Interviewer: The target is a PhoU domain-containing protein from Candidatus Thorarchaeota: MSEDFADRSTILMQFGKIIGTQEQIAEYVDNRICLKCGATLDDEWVIKRHDTFKRLRNLIDKYAFSKKLPRNDLGIKAQAIISYLLNIQHTFLRVMIRLDMIQHESFNEIFMDSLTTISKKVHQMMTSLKIMATQASENFEEILDTLELIIKLERQIDEDNIIICRQISVATGGDSDFTCYMMRKIVADLEHISDYVKECAEIFAEI

The starting minibinder is: MKKKKKKLSKEEKYEEYFRKNFYKEMLDFIRKNAKKLSFKKFKKAVELYEKVYLSAGDGNFEEAEKAVEKFEKLFLKKK

A model of the two together, with the target as the first chain:
Amino acid sequence: MSEDFADRSTILMQFGKIIGTQEQIAEYVDNRICLKCGATLDDEWVIKRHDTFKRLRNLIDKYAFSKKLPRNDLGIKAQAIISYLLNIQHTFLRVMIRLDMIQHESFNEIFMDSLTTISKKVHQMMTSLKIMATQASENFEEILDTLELIIKLERQIDEDNIIICRQISVATGGDSDFTCYMMRKIVADLEHISDYVKECAEIFAEI
Amino acid sequence: MKKKKKKLSKEEKYEEYFRKNFYKEMLDFIRKNAKKLSFKKFKKAVELYEKVYLSAGDGNFEEAEKAVEKFEKLFLKKK
């Protein structure tokens, strides 16, 4: 009986499913930030969110702990991708619960415009990462163009982060407003996601 | 036509229990009292709420229950 290690195609297909769901999560986050989502949690949203995160956790656990990853360079890179996807998942969840804690009407329009700019780019990075999973599976050379786009977006988010942090400091005079503290945490989380996506994309380009 | 409801797993039922009994109360407390709390207490309330949510979502219900108890003791005057 031969060993039943997952092959490259199967591994990359599963990453595509995980990333596709995380891209939908990024869309939810962007929608909440665009001031469409000022409402409290309801039962349907909570069930949908928990079901999504549970499915992602089960899929990750199946690969990380089932010993289906081959014991070679592919397996090492796949494990690194899994670790970054787990970080992305947890950080998106943290953003979502922090958004639930704040009231968007408390912030001026400039703050929300800047945060929206960042959230849209994070969503675009997730969409691009989803494309990279397919490009890696198909061995498309266009994967390098997609990587370049992700790196460019990550750089732009770093610049946006500096801008919004200056706006917060100016608006508050440097005070630690509880709402501004939470907004600073959301911005930091989105920047962390962009960094995780870039690191993950660099591995996809070599796998 | 009647809405089709998905049957919940045991873990999903426990998370629903936390949602129905704790998430809203804790969230409402944080929203209502953010400006009334010292900054140190505010950060602790947020930390505990996040721990309950993340732990329950990962199926670590023992850790979630401990965090709820600590939140209740510190902020909701429960024993």

Designer: All structures and binding changes here are computational predictions, not observations.

Interviewer: With the starting binder as the reference, what does p.Glu50Met do?

Designer: Binder Glu50 lies against target Ile97 and forms a salt bridge with Arg98. The mutant underperforms badly in silico, with no reliable bound structure. Methionine cannot pair with arginine, so the lost charge probably matters.

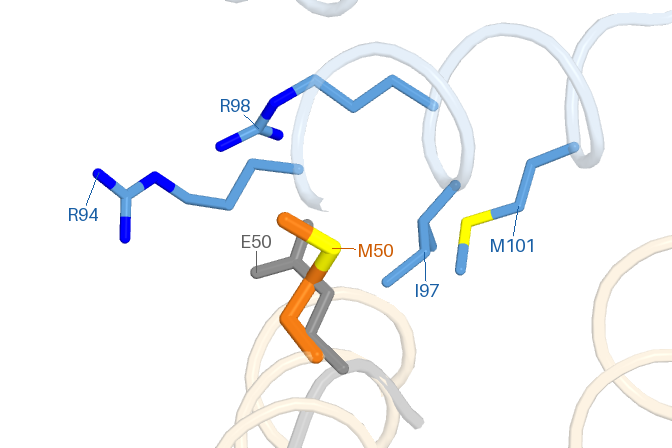
Close-up of p.Glu50Met near target Arg94, Ile97, Arg98 and Met101, with the old side chain gray, the new one orange and target residues blue. Here and below, any dashes link polar atoms that lie close in one sampled model; the text counts only contacts that most of the models share.

Interviewer: And p.Lys35Met/p.Asp58Tyr?

Designer: Binder Lys35 grazes target Phe178, while Asp58 brushes target Arg57 and His90. The pair is predicted to impair binding severely, and its placement is uncertain. Two charges disappear, but such faint contacts don't explain the loss.

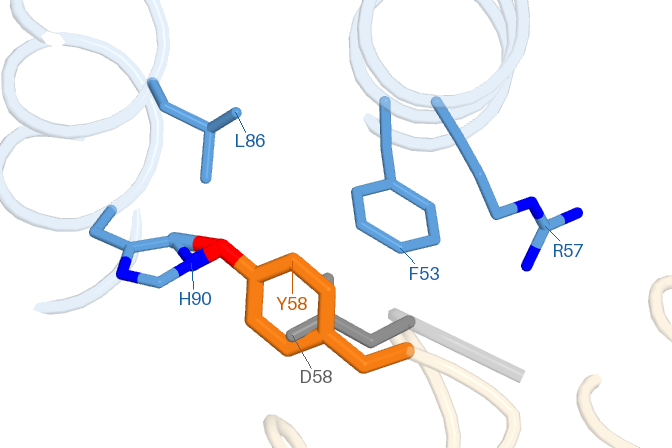
The p.Asp58Tyr site beside target Phe53, Arg57, Leu86 and His90.

Interviewer: What about p.Arg31Met?

Designer: Binder Arg31 hydrogen-bonds to the backbone of target Asp100 and rests on Met101. This mutant underperforms in silico and finds no dependable position, perhaps because methionine's side chain cannot donate that bond.

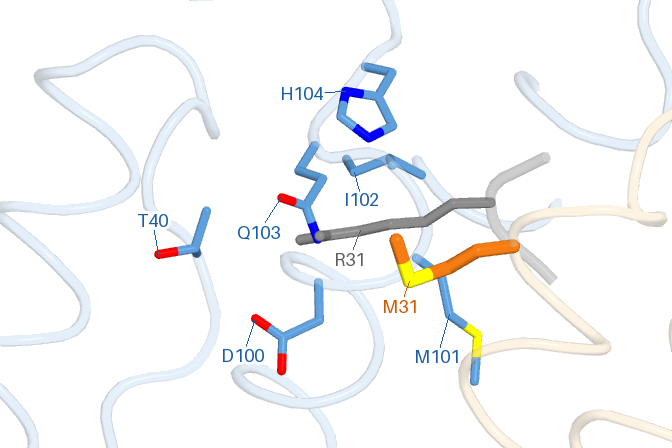
The p.Arg31Met site with target Asp100, Met101, Gln103 and His104.

Interviewer: How does p.Arg19Lys/p.Leu37Ile/p.Tyr53Ala fare?

Designer: Binder Arg19 pairs with target Asp43, and loop residue Leu37 skims target Phe178. Binder Tyr53 hydrogen-bonds to target Arg49 and covers Leu93 and Ile97. Predicted binding is impaired, leaving no trustworthy complex. Removing the ring is the most drastic change, though the mutations aren't separated.

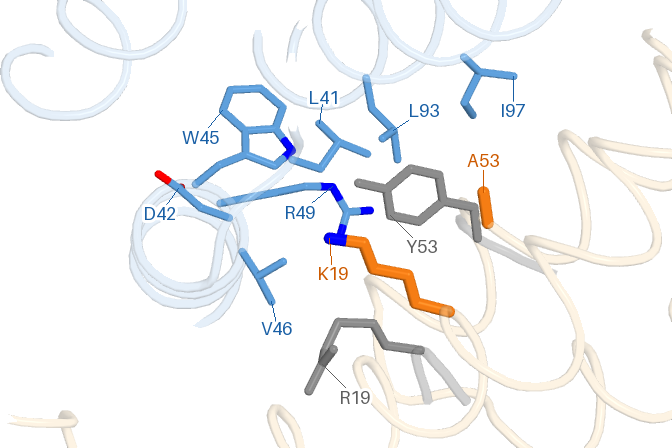
The p.Tyr53Ala and p.Arg19Lys sites near target Trp45, Val46, Arg49, Leu93 and Ile97.

Interviewer: What happens with p.Gly57Tyr?

Designer: Gly57, in the binder's second helix, has no lasting target contact. The mutant outperforms by a wide margin in silico and becomes the reference. Tyrosine nestles among target Arg49, Phe53, Gln89, His90 and Leu93, hydrogen-bonding to Gln89 and the Arg49 backbone. It apparently fills vacant space with a ring for packing and a hydroxyl for polar partners.

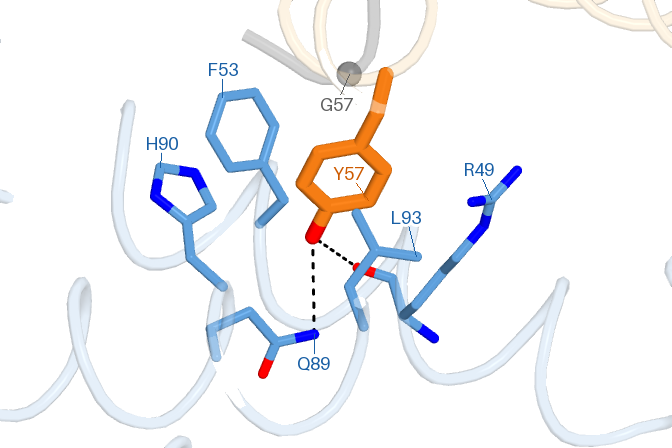
The p.Gly57Tyr site among target Arg49, Phe53, Gln89, His90 and Leu93.

Interviewer: And p.Leu27Ile/p.Phe42Lys/p.Tyr57Met?

Designer: Binder Leu27 touches target Asp100 and Met101, Phe42 meets target Phe178, Tyr181 and Met182, and Tyr57 sits as just described. The combination is predicted to impair binding greatly. Ile27 keeps both partners, but Lys42 retains only Phe178 and Met57 only Leu93. Losing two aromatic rings is the likely cause.

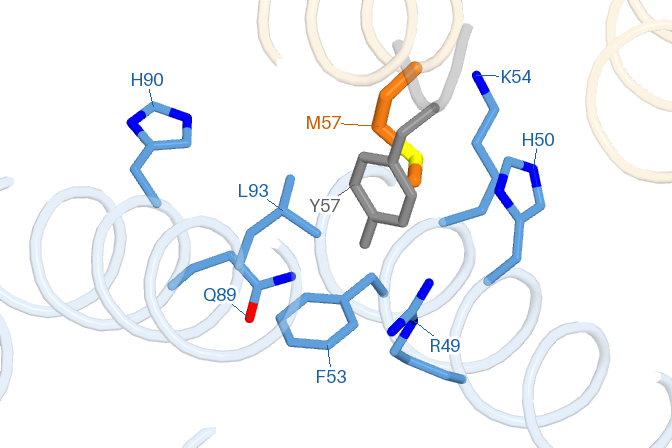
The p.Tyr57Met site with target Arg49, Phe53, Gln89, His90 and Leu93.

Interviewer: What does p.Glu11Asp do?

Designer: Glu11, in the binder's first helix, holds no steady target contact. Predicted binding is essentially unchanged, so the reference stays. Aspartate, shorter and equally charged, finds no partner either.

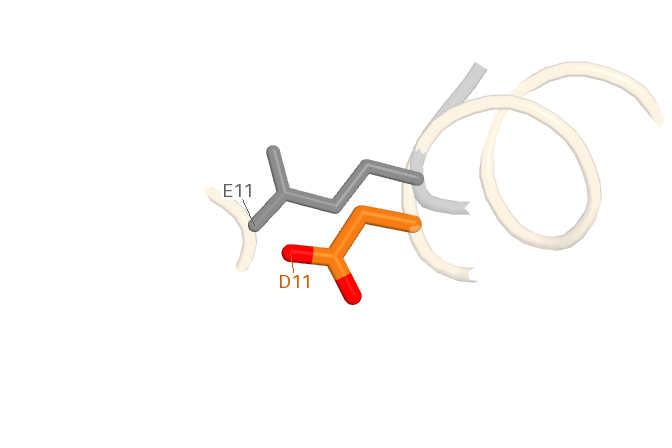
The p.Glu11Asp site, with the old binder overlaid on the new pose and no target residue close enough to draw.

Interviewer: How about p.Phe42Trp/p.Leu54Met?

Designer: Binder Phe42 lies on target Phe178, Tyr181 and Met182, and Leu54 on target Leu93 and Arg94. The pair is predicted to improve binding and is carried forward. Trp42 gives up Met182 but reaches the target's loop at Ser176 and Asp177, while Met54 adds target His90. Broader packing by either could be responsible.

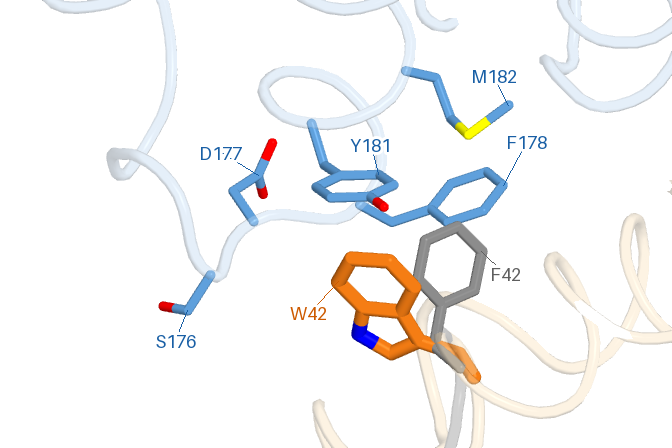
The p.Phe42Trp site against target Ser176, Asp177, Phe178, Tyr181 and Met182.

Interviewer: And p.Gly59Asp?

Designer: Gly59 sits in a binder loop without a regular partner. The mutant performs about equally in silico and isn't kept. Aspartate makes no lasting contact either, which may be why.

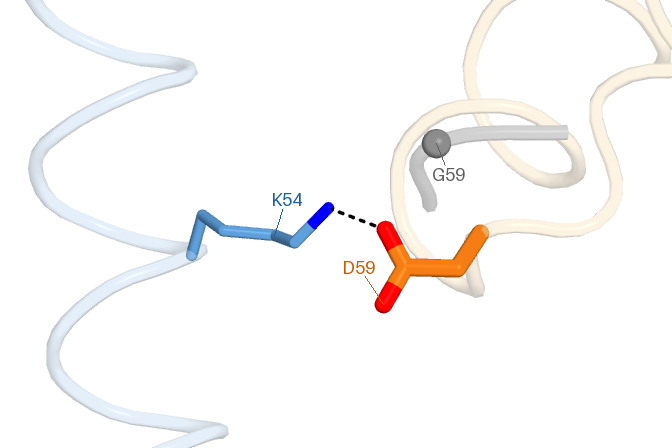
The p.Gly59Asp site near target Lys54.

Interviewer: What comes of p.Lys43Trp/p.Val46Trp/p.Glu47Leu?

Designer: Binder Lys43 leans on target Tyr181, which Glu47 only grazes, and Val46 touches target Met101 and Met182. In silico, this mutant underperforms heavily. The binder shifts: Trp43 meets target Phe178 and Met182, Trp46 keeps only Met101, and Leu47 has no steady partner. Binder Leu27 and Arg31 lose their packing on Met101, suggesting too much bulk in an already fitted patch.

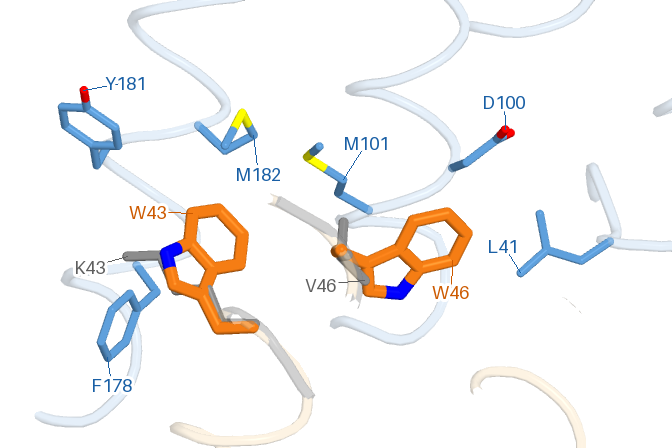
The p.Val46Trp and p.Lys43Trp sites near target Met101, Phe178, Tyr181 and Met182, with the old binder overlaid on the new pose.

Interviewer: What about p.Lys6Pro/p.Glu11Tyr/p.Lys35Arg?

Designer: Binder Lys6 and Glu11 lack stable contacts, while Lys35 now hydrogen-bonds to target Ser106. This mutant outperforms in silico and takes over as the reference. Pro6 stays unengaged, but Tyr11 settles against target His50 and Phe53. Arg35 forms a salt bridge with target Glu105, lies on Phe178 and hydrogen-bonds to Thr179. Both the ring and arginine's broad charged tip plausibly help, though neither is isolated.

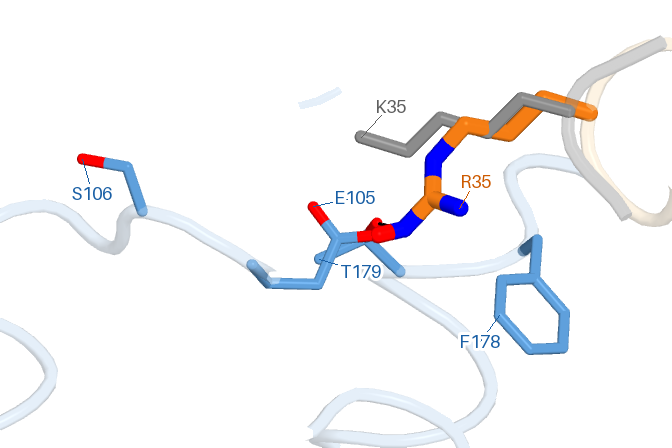
The p.Lys35Arg site with target Glu105, Ser106, Phe178 and Thr179.

Interviewer: And p.Arg35Gly/p.Val68Thr?

Designer: Binder Arg35 has those partners, while Val68, in the binder's third helix, has none. The changes are predicted to impair binding. Neither new residue engages the target, and binder Tyr11 loses target His50. Losing arginine's contacts is a likely cause, and glycine may also loosen the helix.

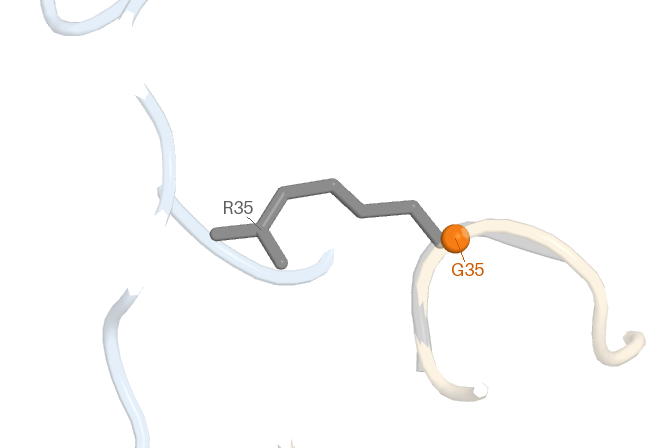
The p.Arg35Gly site, with the old binder overlaid on the new pose and no target residue near enough to show.

Interviewer: How does p.Asn21Ile/p.Leu74Lys do?

Designer: Neither binder residue has a steady target contact. The mutant underperforms in silico. The replacements have no partners either, yet binder Tyr11 leaves target His50 and Phe53, and binder Glu15 loses its salt bridge to target Arg49. The effect seems indirect, and the contacts don't reveal its origin.

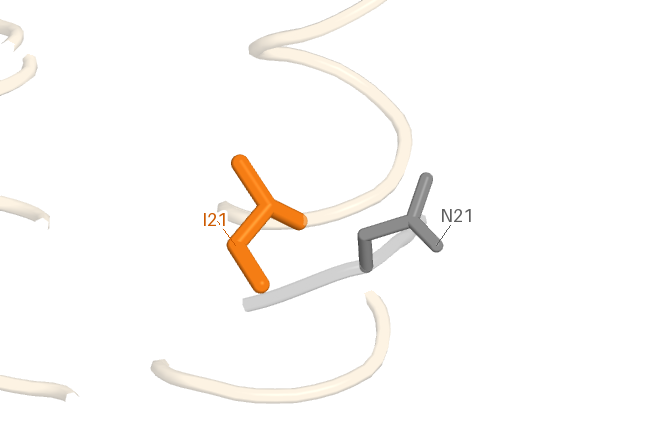
The p.Asn21Ile site, with no target residue within drawing range.

Interviewer: What of p.Arg19Lys/p.Val46Ala/p.Gly59Asp?

Designer: Binder Arg19 now touches target Val46, near the like-charged Arg49. The binder's own Val46 contacts target Met101 and Met182, and Gly59 is free. Together, the mutations impair predicted binding. The binder moves, with Lys19 pairing with target Asp51 and Asp59 with target Lys54. However, Ala46 loses Met182, and binder Tyr11 loses target His50 and Phe53. The new salt bridges apparently don't make up for the lost contacts.

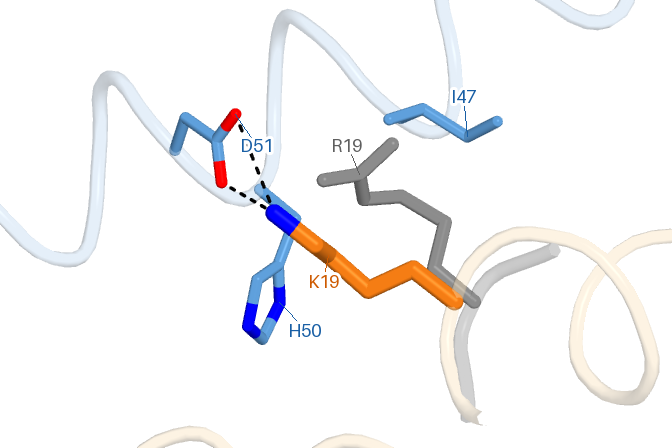
The p.Arg19Lys site near target Ile47, His50 and Asp51, with the old binder overlaid on the new pose.

Interviewer: And p.Tyr23Asn/p.Ala34Ile?

Designer: Binder Tyr23 has no consistent partner, and Ala34 sits against target Phe178. The pair underperforms in silico. Asn23 stays unengaged and Ile34 still touches Phe178, but the binder shifts, breaking the salt bridges from its Glu12 and Glu15 to target Lys54 and Arg49. Isoleucine may be too bulky, or Tyr23 may support the fold.

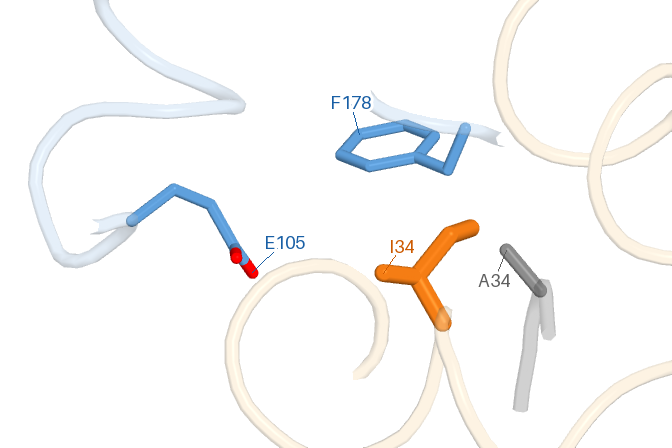
The p.Ala34Ile site beside target Glu105 and Phe178.

Interviewer: Which design comes out best?

Designer: The one carrying p.Lys6Pro/p.Glu11Tyr/p.Lys35Arg/p.Phe42Trp/p.Leu54Met/p.Gly57Tyr. It far outperforms the starting binder in silico, with a confidently predicted interface.

Its sequence is: MKKKKPKLSKYEKYEEYFRKNFYKEMLDFIRKNARKLSFKKWKKAVELYEKVYMSAYDGNFEEAEKAVEKFEKLFLKKK

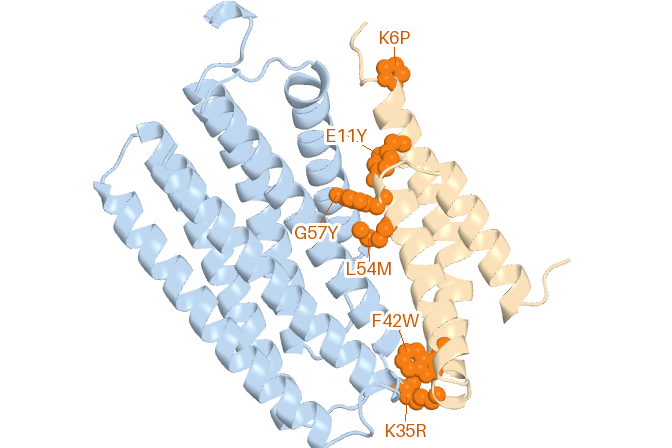
The whole final complex, with the target pale blue, the binder pale orange and side chains that differ from the start as orange spheres.

Interviewer: So what does this target want from a binder?

Designer: The predictions favor aromatic rings along the binder's first two helices. The clearest case is Tyr57, filling the site around target Phe53, Gln89 and His90. Binder Tyr53 and Met54 cover target Leu93 and Ile97, Trp42 covers target Phe178 and Tyr181, and Tyr11 meets target His50 and Phe53. Moderate hydrophobic side chains at binder positions 27, 30 and 46 suit target Met101.

Around that packing, the predictions favor matched polar groups: binder Glu50 for target Arg98, Arg31 for the backbone of target Asp100, and Arg35 for target Glu105.

They disfavor methionine at binder positions 31 and 50. Less certainly, since these changes come in combinations, they discourage removing the rings at 42, 53 and 57, crowding 34, 43 and 46, or assuming that residues without target contacts are free to change.